At the middle of this binding site is a leucine, sitting on a strand between a glutamate and an aspartate: a greasy patch with a negative charge on either side. It belongs to the target, an SH3 domain-containing protein from Chryseobacterium, and the binder is a nanobody. All structures and binding effects here come from computation, not measurement.

Target sequence: MKYIYPKESNTNFIIQDSDGFTNLRKEKNSSSQILQKINTGEQVEVLDQNGDWWLVVSKEGKKGYVHKSRIKSE

Starting nanobody: QVQLVESGGGVVQPGRSLRLSCAASGSLSGIDLIGWYRQAPGKQRELVASIYIGNDSRNYADSVKGRFTISRDNSKNTMYLQMNSLKPEDTAVYYCYALYLEDISDGQVKIYRYWGQGTQVTVSS

Structure prediction before any mutation:
């Protein structure tokens, strides 16, 4: 067998924010353009964990930055 | 389409080292992230180490920081995990992982995930 087909959302990272959601942003700061909102409990694909703003991809396929304090590893 | 094949697993004593290799049988051109996951019996699969290709940023699970080193050799289409100071807690099946992001439009991407078959690492005295 050449492939083991993993689950579609095989990631250990979920959004956790007391507001019920966090903003996915275009740049590594809290004043940059909001690309979308990501609800608490949604999984994200984490690409880069360098610094305080992590580069992620949402389930909708949007790539952007989320502050690491809103991301939990499960 | 990319196929990944791991090698280098085995049984070793605590404190010893192993080097895992992951050979890609397709082009890694355009791959956005490469890495290693591991899964011990009865546990969830966990990220061990990764490289974000765009800026060569390396990320490690806290449990392996300072002991494991991820690297790659673009000329051989291969990535490696150097595992030093192995502990019984490192016992798991280790999976090579690659992620390709296809640009669709206007900041939208489609995620393609590629997994190897896994290689067993057992750390036992």
């Amino acid at each position: 067998m050449k492939y083991i087909y993993p689950k579609e959302s095989n990631t250990n990272f979920i959004i956790q924010d007391s507001d019920g959601f966090t903003n996915l942003r275009k740049e590594k700061n809290s004043s940059s353009q909001i690309l979308q909102k990501i609800n608490t409990g949604e999984q994200v694909e984490v690409l880069d964990q360098n610094g305080d703003w992590w580069l992620v991809v949402s389930k909708e396929g949007k790539k952007g930055y989320v502050h690491k304090s809103r991301i939990k590893s499960e | 389409q990319v196929q990944l094949v791991e090698s280098g697993g085995g049984v070793v004593q605590p404190g010893r080292s192993l080097r895992l290799s992951c050979a890609a049988s397709g082009s890694l051109s355009g791959i956005d992230l490469i890495g290693w996951y591991r899964q011990a019996p009865g546990k969830q699969r966990e990220l061990v180490a990764s490289i974000y290709i765009g800026n060569d940023s390396r990320n490690y699970a806290d449990s392996v920081k300072g002991r494991f080193t991820i690297s790659r050799d673009n000329s051989k289409n291969t990535m490696y995990l150097q595992m030093n100071s192995l502990k019984p807690e490192d016992t798991a099946v280790y999976y090579c992982y690659a992620l390709y992001l296809e640009d669709i439009s206007d900041g939208q991407v489609k995620i393609y995930r590629y997994w190897g078959q896994g290689t067993q690492v057992t750390v036992s005295s």

Numbering runs straight along each chain, with no antibody scheme. Initially, the binder's CDR2 loop meets the target's Leu47 and Asp48, while CDR3 reaches from Glu45 to Lys62. Each round edits the parent, the best design so far, and is compared with it.

## Round 1: Position 100

The binder's Tyr100, in CDR3, has no lasting contact with the target. What does Y100R do?

Prediction: The edit is expected to be harmless, and the parent stays. Arginine finds no steady partner either, which probably explains the indifference.

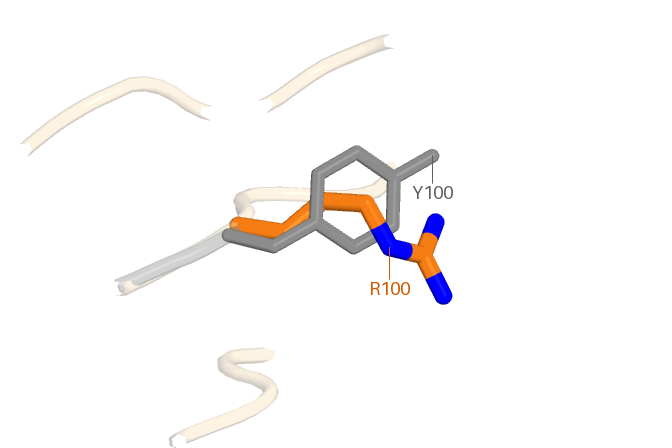
Y100R, with no target residue near enough to draw; close-ups show old side chains in gray, new ones in orange and target residues in blue. Dashes in these pictures mark polar contacts in a single prediction; some don't hold up in repeat predictions, and the text doesn't count them.

## Round 2: Position 52

In CDR2, Tyr52 lies against the target's Leu47, Asp48 and Leu55. How does the smaller ring of Y52H fare?

Prediction: The modelled interaction gets weaker. Histidine touches only Asp48, suggesting that covering the two leucines matters.

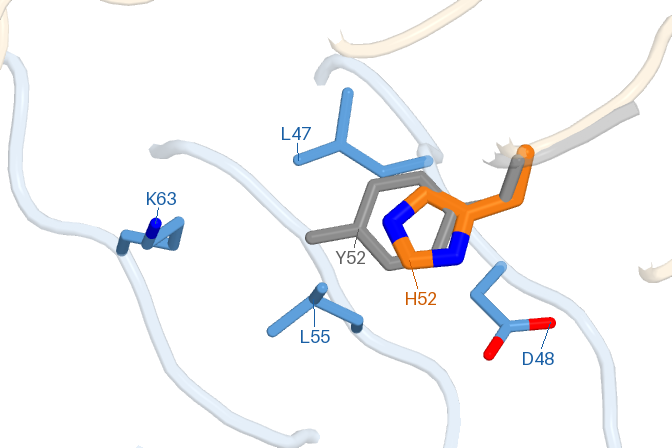
Y52H with target Leu47, Asp48, Leu55 and Lys63.

## Round 3: Positions 108 and 113

In CDR3, Gln108 hydrogen-bonds to the target's Glu60 backbone and leans on Lys62, while Arg113 forms a salt bridge with Glu45. What comes of Q108H/R113H?

Prediction: The pair is predicted to be tolerated, without displacing the parent. His108 rests on Gly61 and Lys62, and His113 only grazes Glu45. The binder's Ile111 now meets that glutamate, perhaps offsetting the lost bridge.

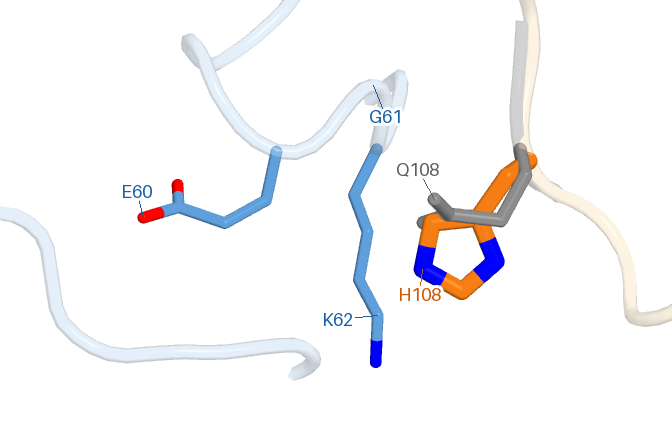
Q108H with target Glu60, Gly61 and Lys62.

## Round 4: Positions 107 and 108

Beside Gln108, Gly107 merely brushes the target's Gly61, Lys62 and Lys63. What happens with G107T/Q108D?

Prediction: This design is expected to be a stronger binder and becomes the parent. Thr107 contacts the target's Leu35 and forms a backbone-to-backbone hydrogen bond with Lys63. Asp108 makes a salt bridge with Lys62, and the binder's Asp106 gains one with Lys26. Acids plausibly suit this lysine-rich area, but neither edit can be credited alone.

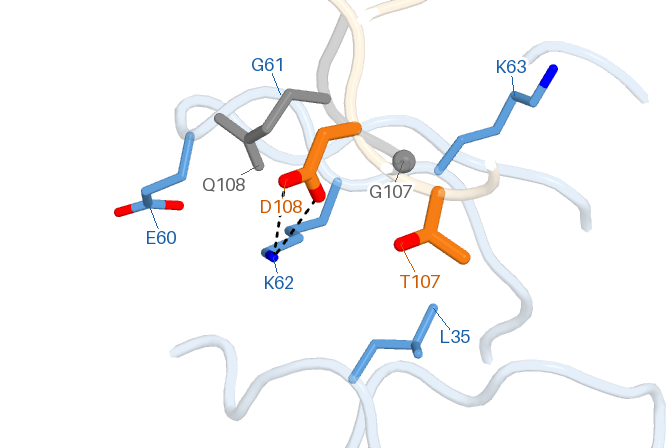
G107T/Q108D with target Leu35, Glu60, Gly61, Lys62 and Lys63.

## Round 5: Positions 33 and 101

Leu33 in CDR1 and Leu101 in CDR3 both touch the target's Leu47, and Leu101 also reaches Val57. What about L33V/L101W?

Prediction: The pair is predicted to be severely damaging. No reliable binding arrangement emerges. Shrinking one side chain while enlarging the other may spoil the hydrophobic fit.

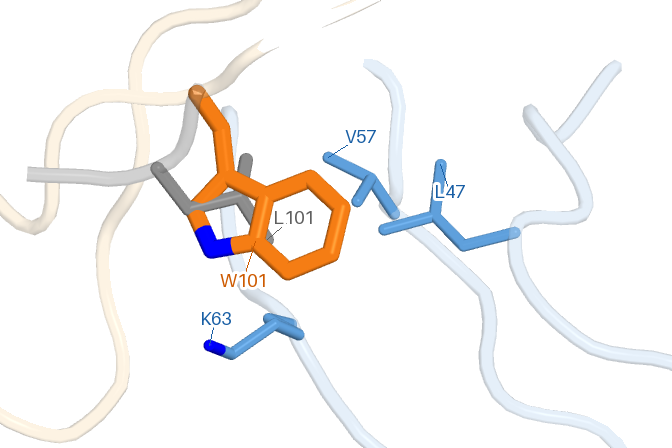
L101W with target Leu47, Val57 and Lys63.

## Round 6: Position 107

Thr107 contacts the target's Leu35 and the Lys63 backbone. What if T107V exchanges its hydroxyl for a methyl?

Prediction: Modelled binding is essentially unchanged, so threonine stays. The similarly shaped valine keeps both contacts, implying that the hydroxyl is dispensable.

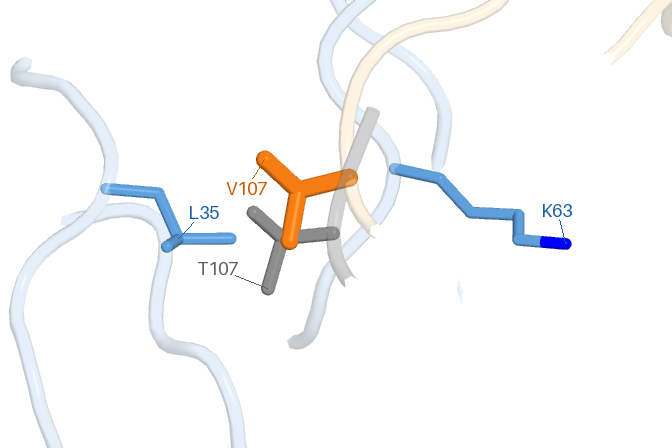
T107V with target Leu35 and Lys63.

## Round 7: Positions 101 and 113

Leu101 sits on the target's Leu47 and Val57, and Arg113 pairs with Glu45. How do two aromatics, L101F/R113Y, compare?

Prediction: The modelled interaction gets far weaker, with no dependable placement of the binder. Both designs with a ring at 101 fare badly, hinting at limited room, though each carries a second edit.

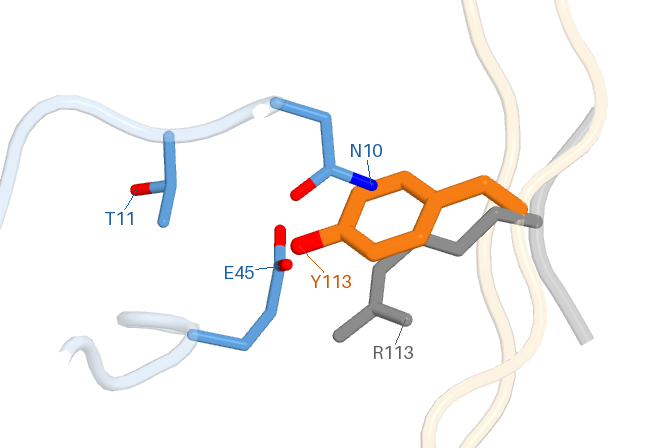
R113Y, overlaid on the parent's pose, with target Asn10, Thr11 and Glu45.

## Round 8: Positions 52 and 59

Tyr52 covers the target's Leu47, Asp48 and Leu55, and nearby Asn59 touches Gln49. What follows from Y52L/N59D?

Prediction: These edits are predicted to weaken binding sharply. The resulting pose is too uncertain to read. Losing the ring could be responsible, as could adding a negative charge near the target's Asp48.

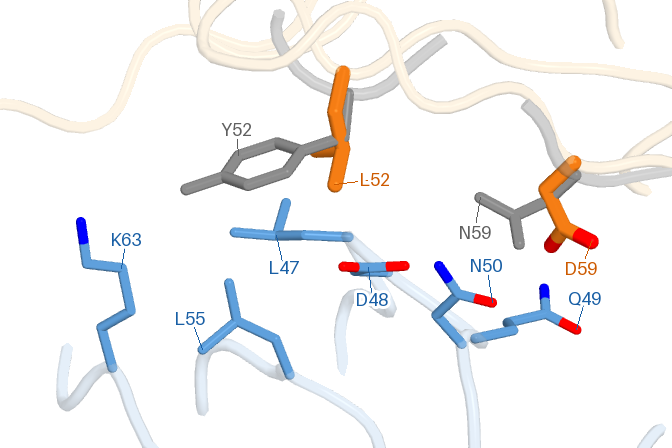
Y52L/N59D, overlaid on the parent's pose, with target Leu47, Asp48, Gln49, Asn50, Leu55 and Lys63.

## Round 9: Position 52

What if Y52W puts a larger ring where Tyr52 meets the target's two leucines and Asp48?

Prediction: A much weaker binder is expected. The nanobody docks differently, with Trp52 on the target's Tyr5 and Pro6. Tryptophan may simply not fit the original spot.

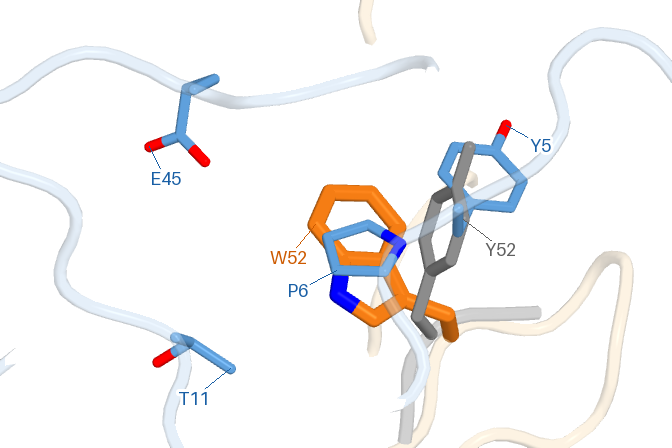
Y52W, with the parent overlaid on the new pose, beside target Tyr5, Pro6, Thr11 and Glu45.

## Round 10: Position 113

Arg113 bridges to the target's Glu45. What does R113T do on its own?

Prediction: The edit is predicted to be harmful. Threonine makes no lasting target contact, probably being too short to reach the glutamate, and it has no charge to offer.

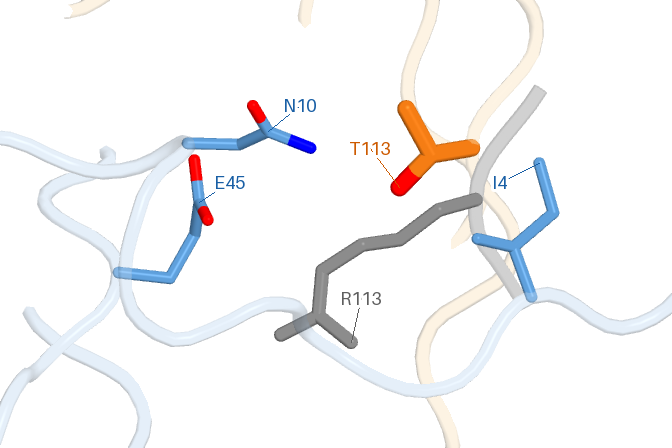
R113T with target Ile4, Asn10 and Glu45.

## Round 11: Position 113

How does R113L, a longer and fully nonpolar replacement, fare in place of that arginine and its Glu45 salt bridge?

Prediction: Modelled binding becomes much weaker. Leu113 bonds backbone to backbone with the target's Ile4, and the bridge is gone. Leucine is likely a poor neighbour for an acid, although round 3 suggests that the bridge is not indispensable.

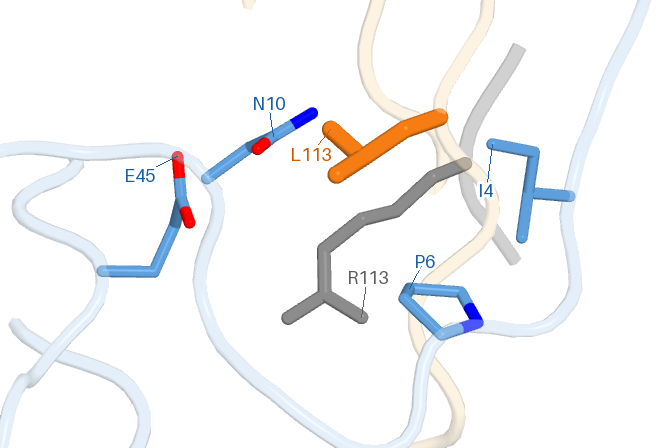
R113L with target Ile4, Pro6, Asn10 and Glu45.

## Round 12: Positions 108 and 109

Asp108 pairs with the target's Lys62, while Val109 rests on Gly61 and shares a backbone hydrogen bond with it. What results from D108Y/V109T?

Prediction: The combination is predicted to be damaging. Tyr108 lies on Glu60 and Gly61, and Thr109 keeps only the backbone bond. Salt bridges to the target's Lys62 and Lys26 disappear, apparently outweighing a new one from the binder's Asp103 to Lys63.

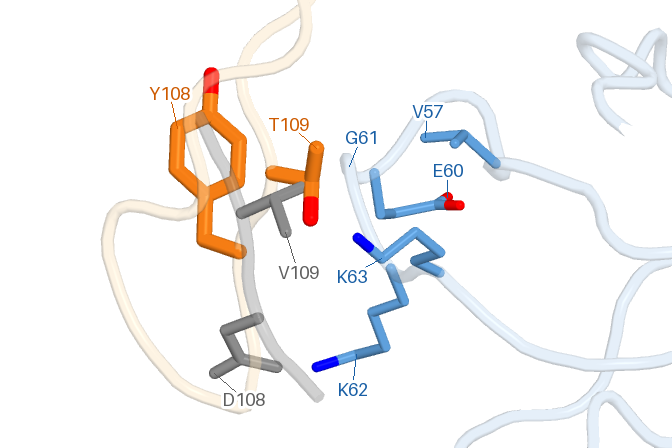
D108Y/V109T with target Val57, Glu60, Gly61, Lys62 and Lys63.

## Round 13: Positions 52 and 59

With Tyr52 on the target's Leu47, Asp48 and Leu55, and Asn59 on Gln49, what does Y52V/N59V bring?

Prediction: The variant is expected to be a weaker binder. The pose shifts, Val52 retains only Leu47, and Val59 meets the target's Phe13. The binder's Ser57 also loses its hydrogen bond to Asp48. Again, tyrosine's coverage seems hard to reproduce.

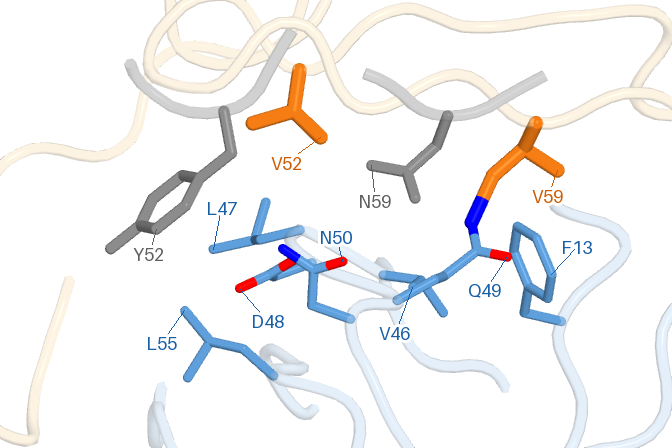
Y52V/N59V with target Phe13, Val46, Leu47, Asp48, Gln49, Asn50 and Leu55.

## Round 14: Position 99

Leu99, in CDR3, sits against the target's Glu45. What happens when L99I moves its branch point?

Prediction: The edit is predicted to be advantageous and is carried forward. Ile99 still touches Glu45. The binder's Val109 trades packing on Gly61 for Val57, and Leu101 leaves Leu47. These contacts offer no clear explanation for the gain.

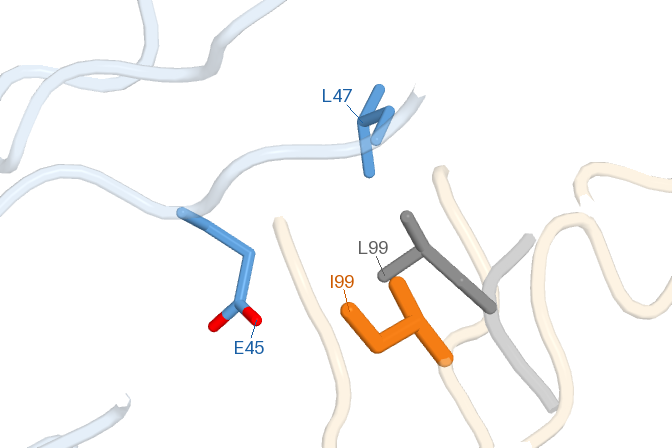
L99I with target Glu45 and Leu47.

## Round 15: Position 106

Asp106, in CDR3, forms a salt bridge with the target's Lys26. Does the extra carbon of D106E matter?

Prediction: The swap is predicted to be harmless, and the parent stands. Glutamate keeps the bridge, so either acid seems able to reach the flexible lysine.

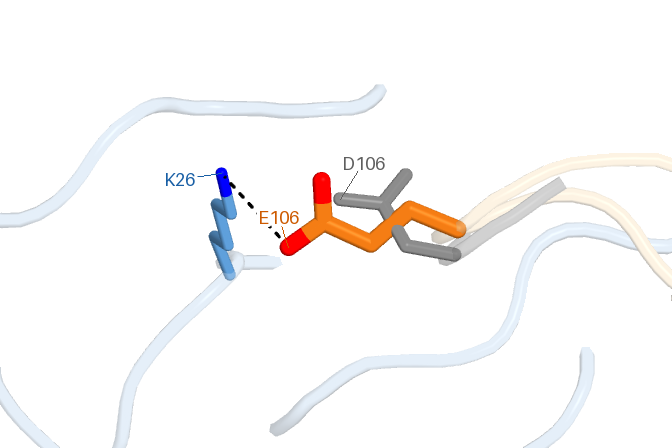
D106E with target Lys26.

## Round 16: Position 103

Asp103, also in CDR3, only skims the target's Lys63. What does D103Y do?

Prediction: The modelled interaction gets stronger, giving a new parent. Tyr103 both hydrogen-bonds to Lys63 and lies against it, while the binder's Thr107 gains contact with Lys26. Tyrosine probably suits lysine's double character, a long hydrocarbon stem with a charged tip.

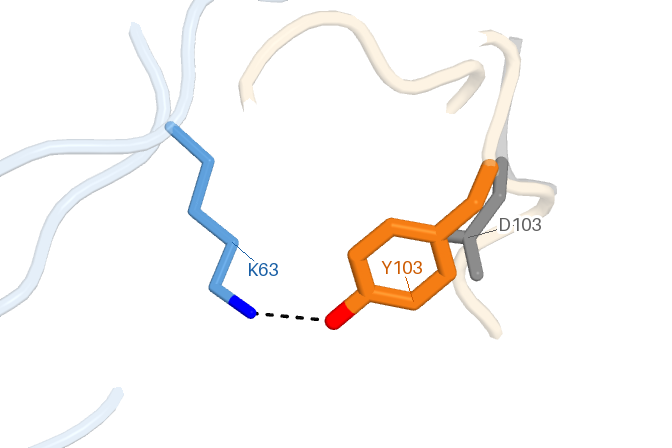
D103Y with target Lys63.

## Round 17: Positions 103 and 109

Tyr103 holds the target's Lys63, and Val109 touches Val57, Gly61 and Lys63. What is the effect of Y103Q/V109Y?

Prediction: Together they are predicted to weaken binding. Gln103 has no steady partner. Tyr109 keeps Lys63 and the backbone bond to Gly61 but loses Val57, and the binder's Thr107 lets go of Lys26, Leu35 and Lys63. Either edit could be unsettling the loop.

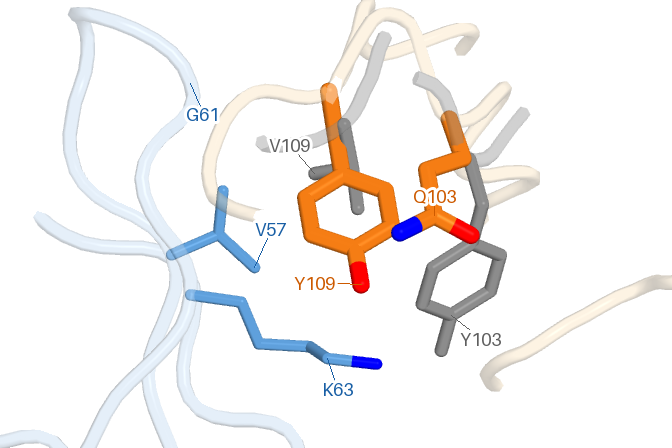
Y103Q/V109Y with target Val57, Gly61 and Lys63.

## Round 18: Position 55

Asn55, in CDR2, hydrogen-bonds to the target's Asp48. What does N55I change?

Prediction: The edit is expected to be tolerated, with no gain, so the parent stays. Isoleucine hardly reaches Asp48. The lost bond may matter little because the binder's Ser57 also serves that aspartate.

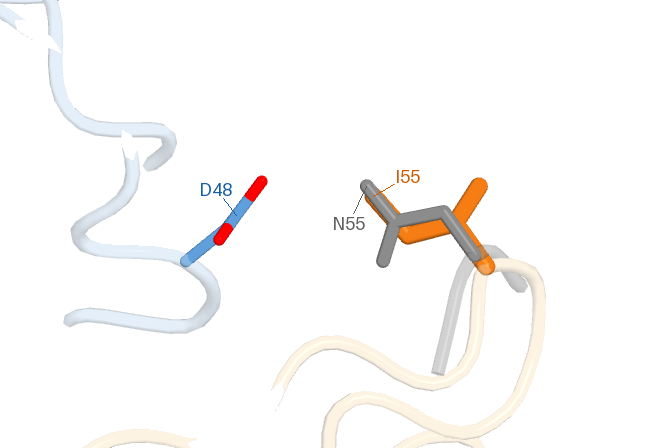
N55I with target Asp48.

## What this target wants

The best design carries L99I/D103Y/G107T/Q108D, all in CDR3. It has a confidently modelled interface and is predicted to bind far more strongly than the start.

Final nanobody: QVQLVESGGGVVQPGRSLRLSCAASGSLSGIDLIGWYRQAPGKQRELVASIYIGNDSRNYADSVKGRFTISRDNSKNTMYLQMNSLKPEDTAVYYCYAIYLEYISDTDVKIYRYWGQGTQVTVSS

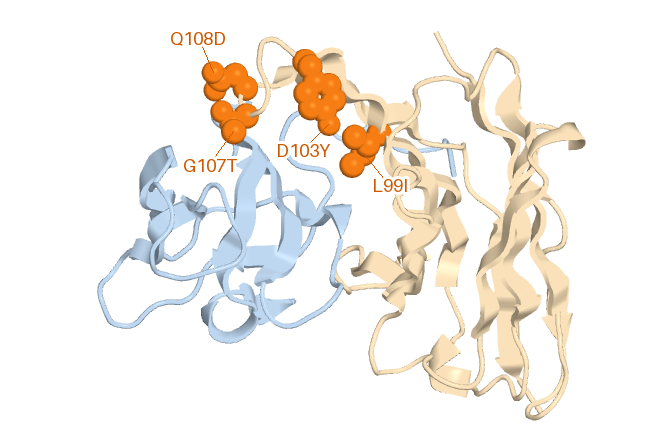
The final complex, with the target pale blue, the binder pale orange and side chains that differ from the start as orange spheres.

Over the target's Leu47 and Leu55, the predictions favor tyrosine at binder position 52, ahead of every smaller or larger replacement tried. Opposite the target's Glu45, they favor isoleucine at 99 and arginine at 113, where histidine is tolerated in one paired edit.

Around the target's lysines, they favor tyrosine at 103 for Lys63, either acid at 106 for Lys26, and aspartate at 108 for Lys62 together with threonine or valine at 107. Backbone hydrogen bonds from 107 and 109 help hold this stretch in the model. Positions 55 and 100 appear more forgiving.

The predictions argue against tryptophan or histidine at 52 and leucine or threonine at 113. On the weaker evidence of paired edits, they also discourage aromatics at 101 and replacing Leu33, Asn59 or Val109.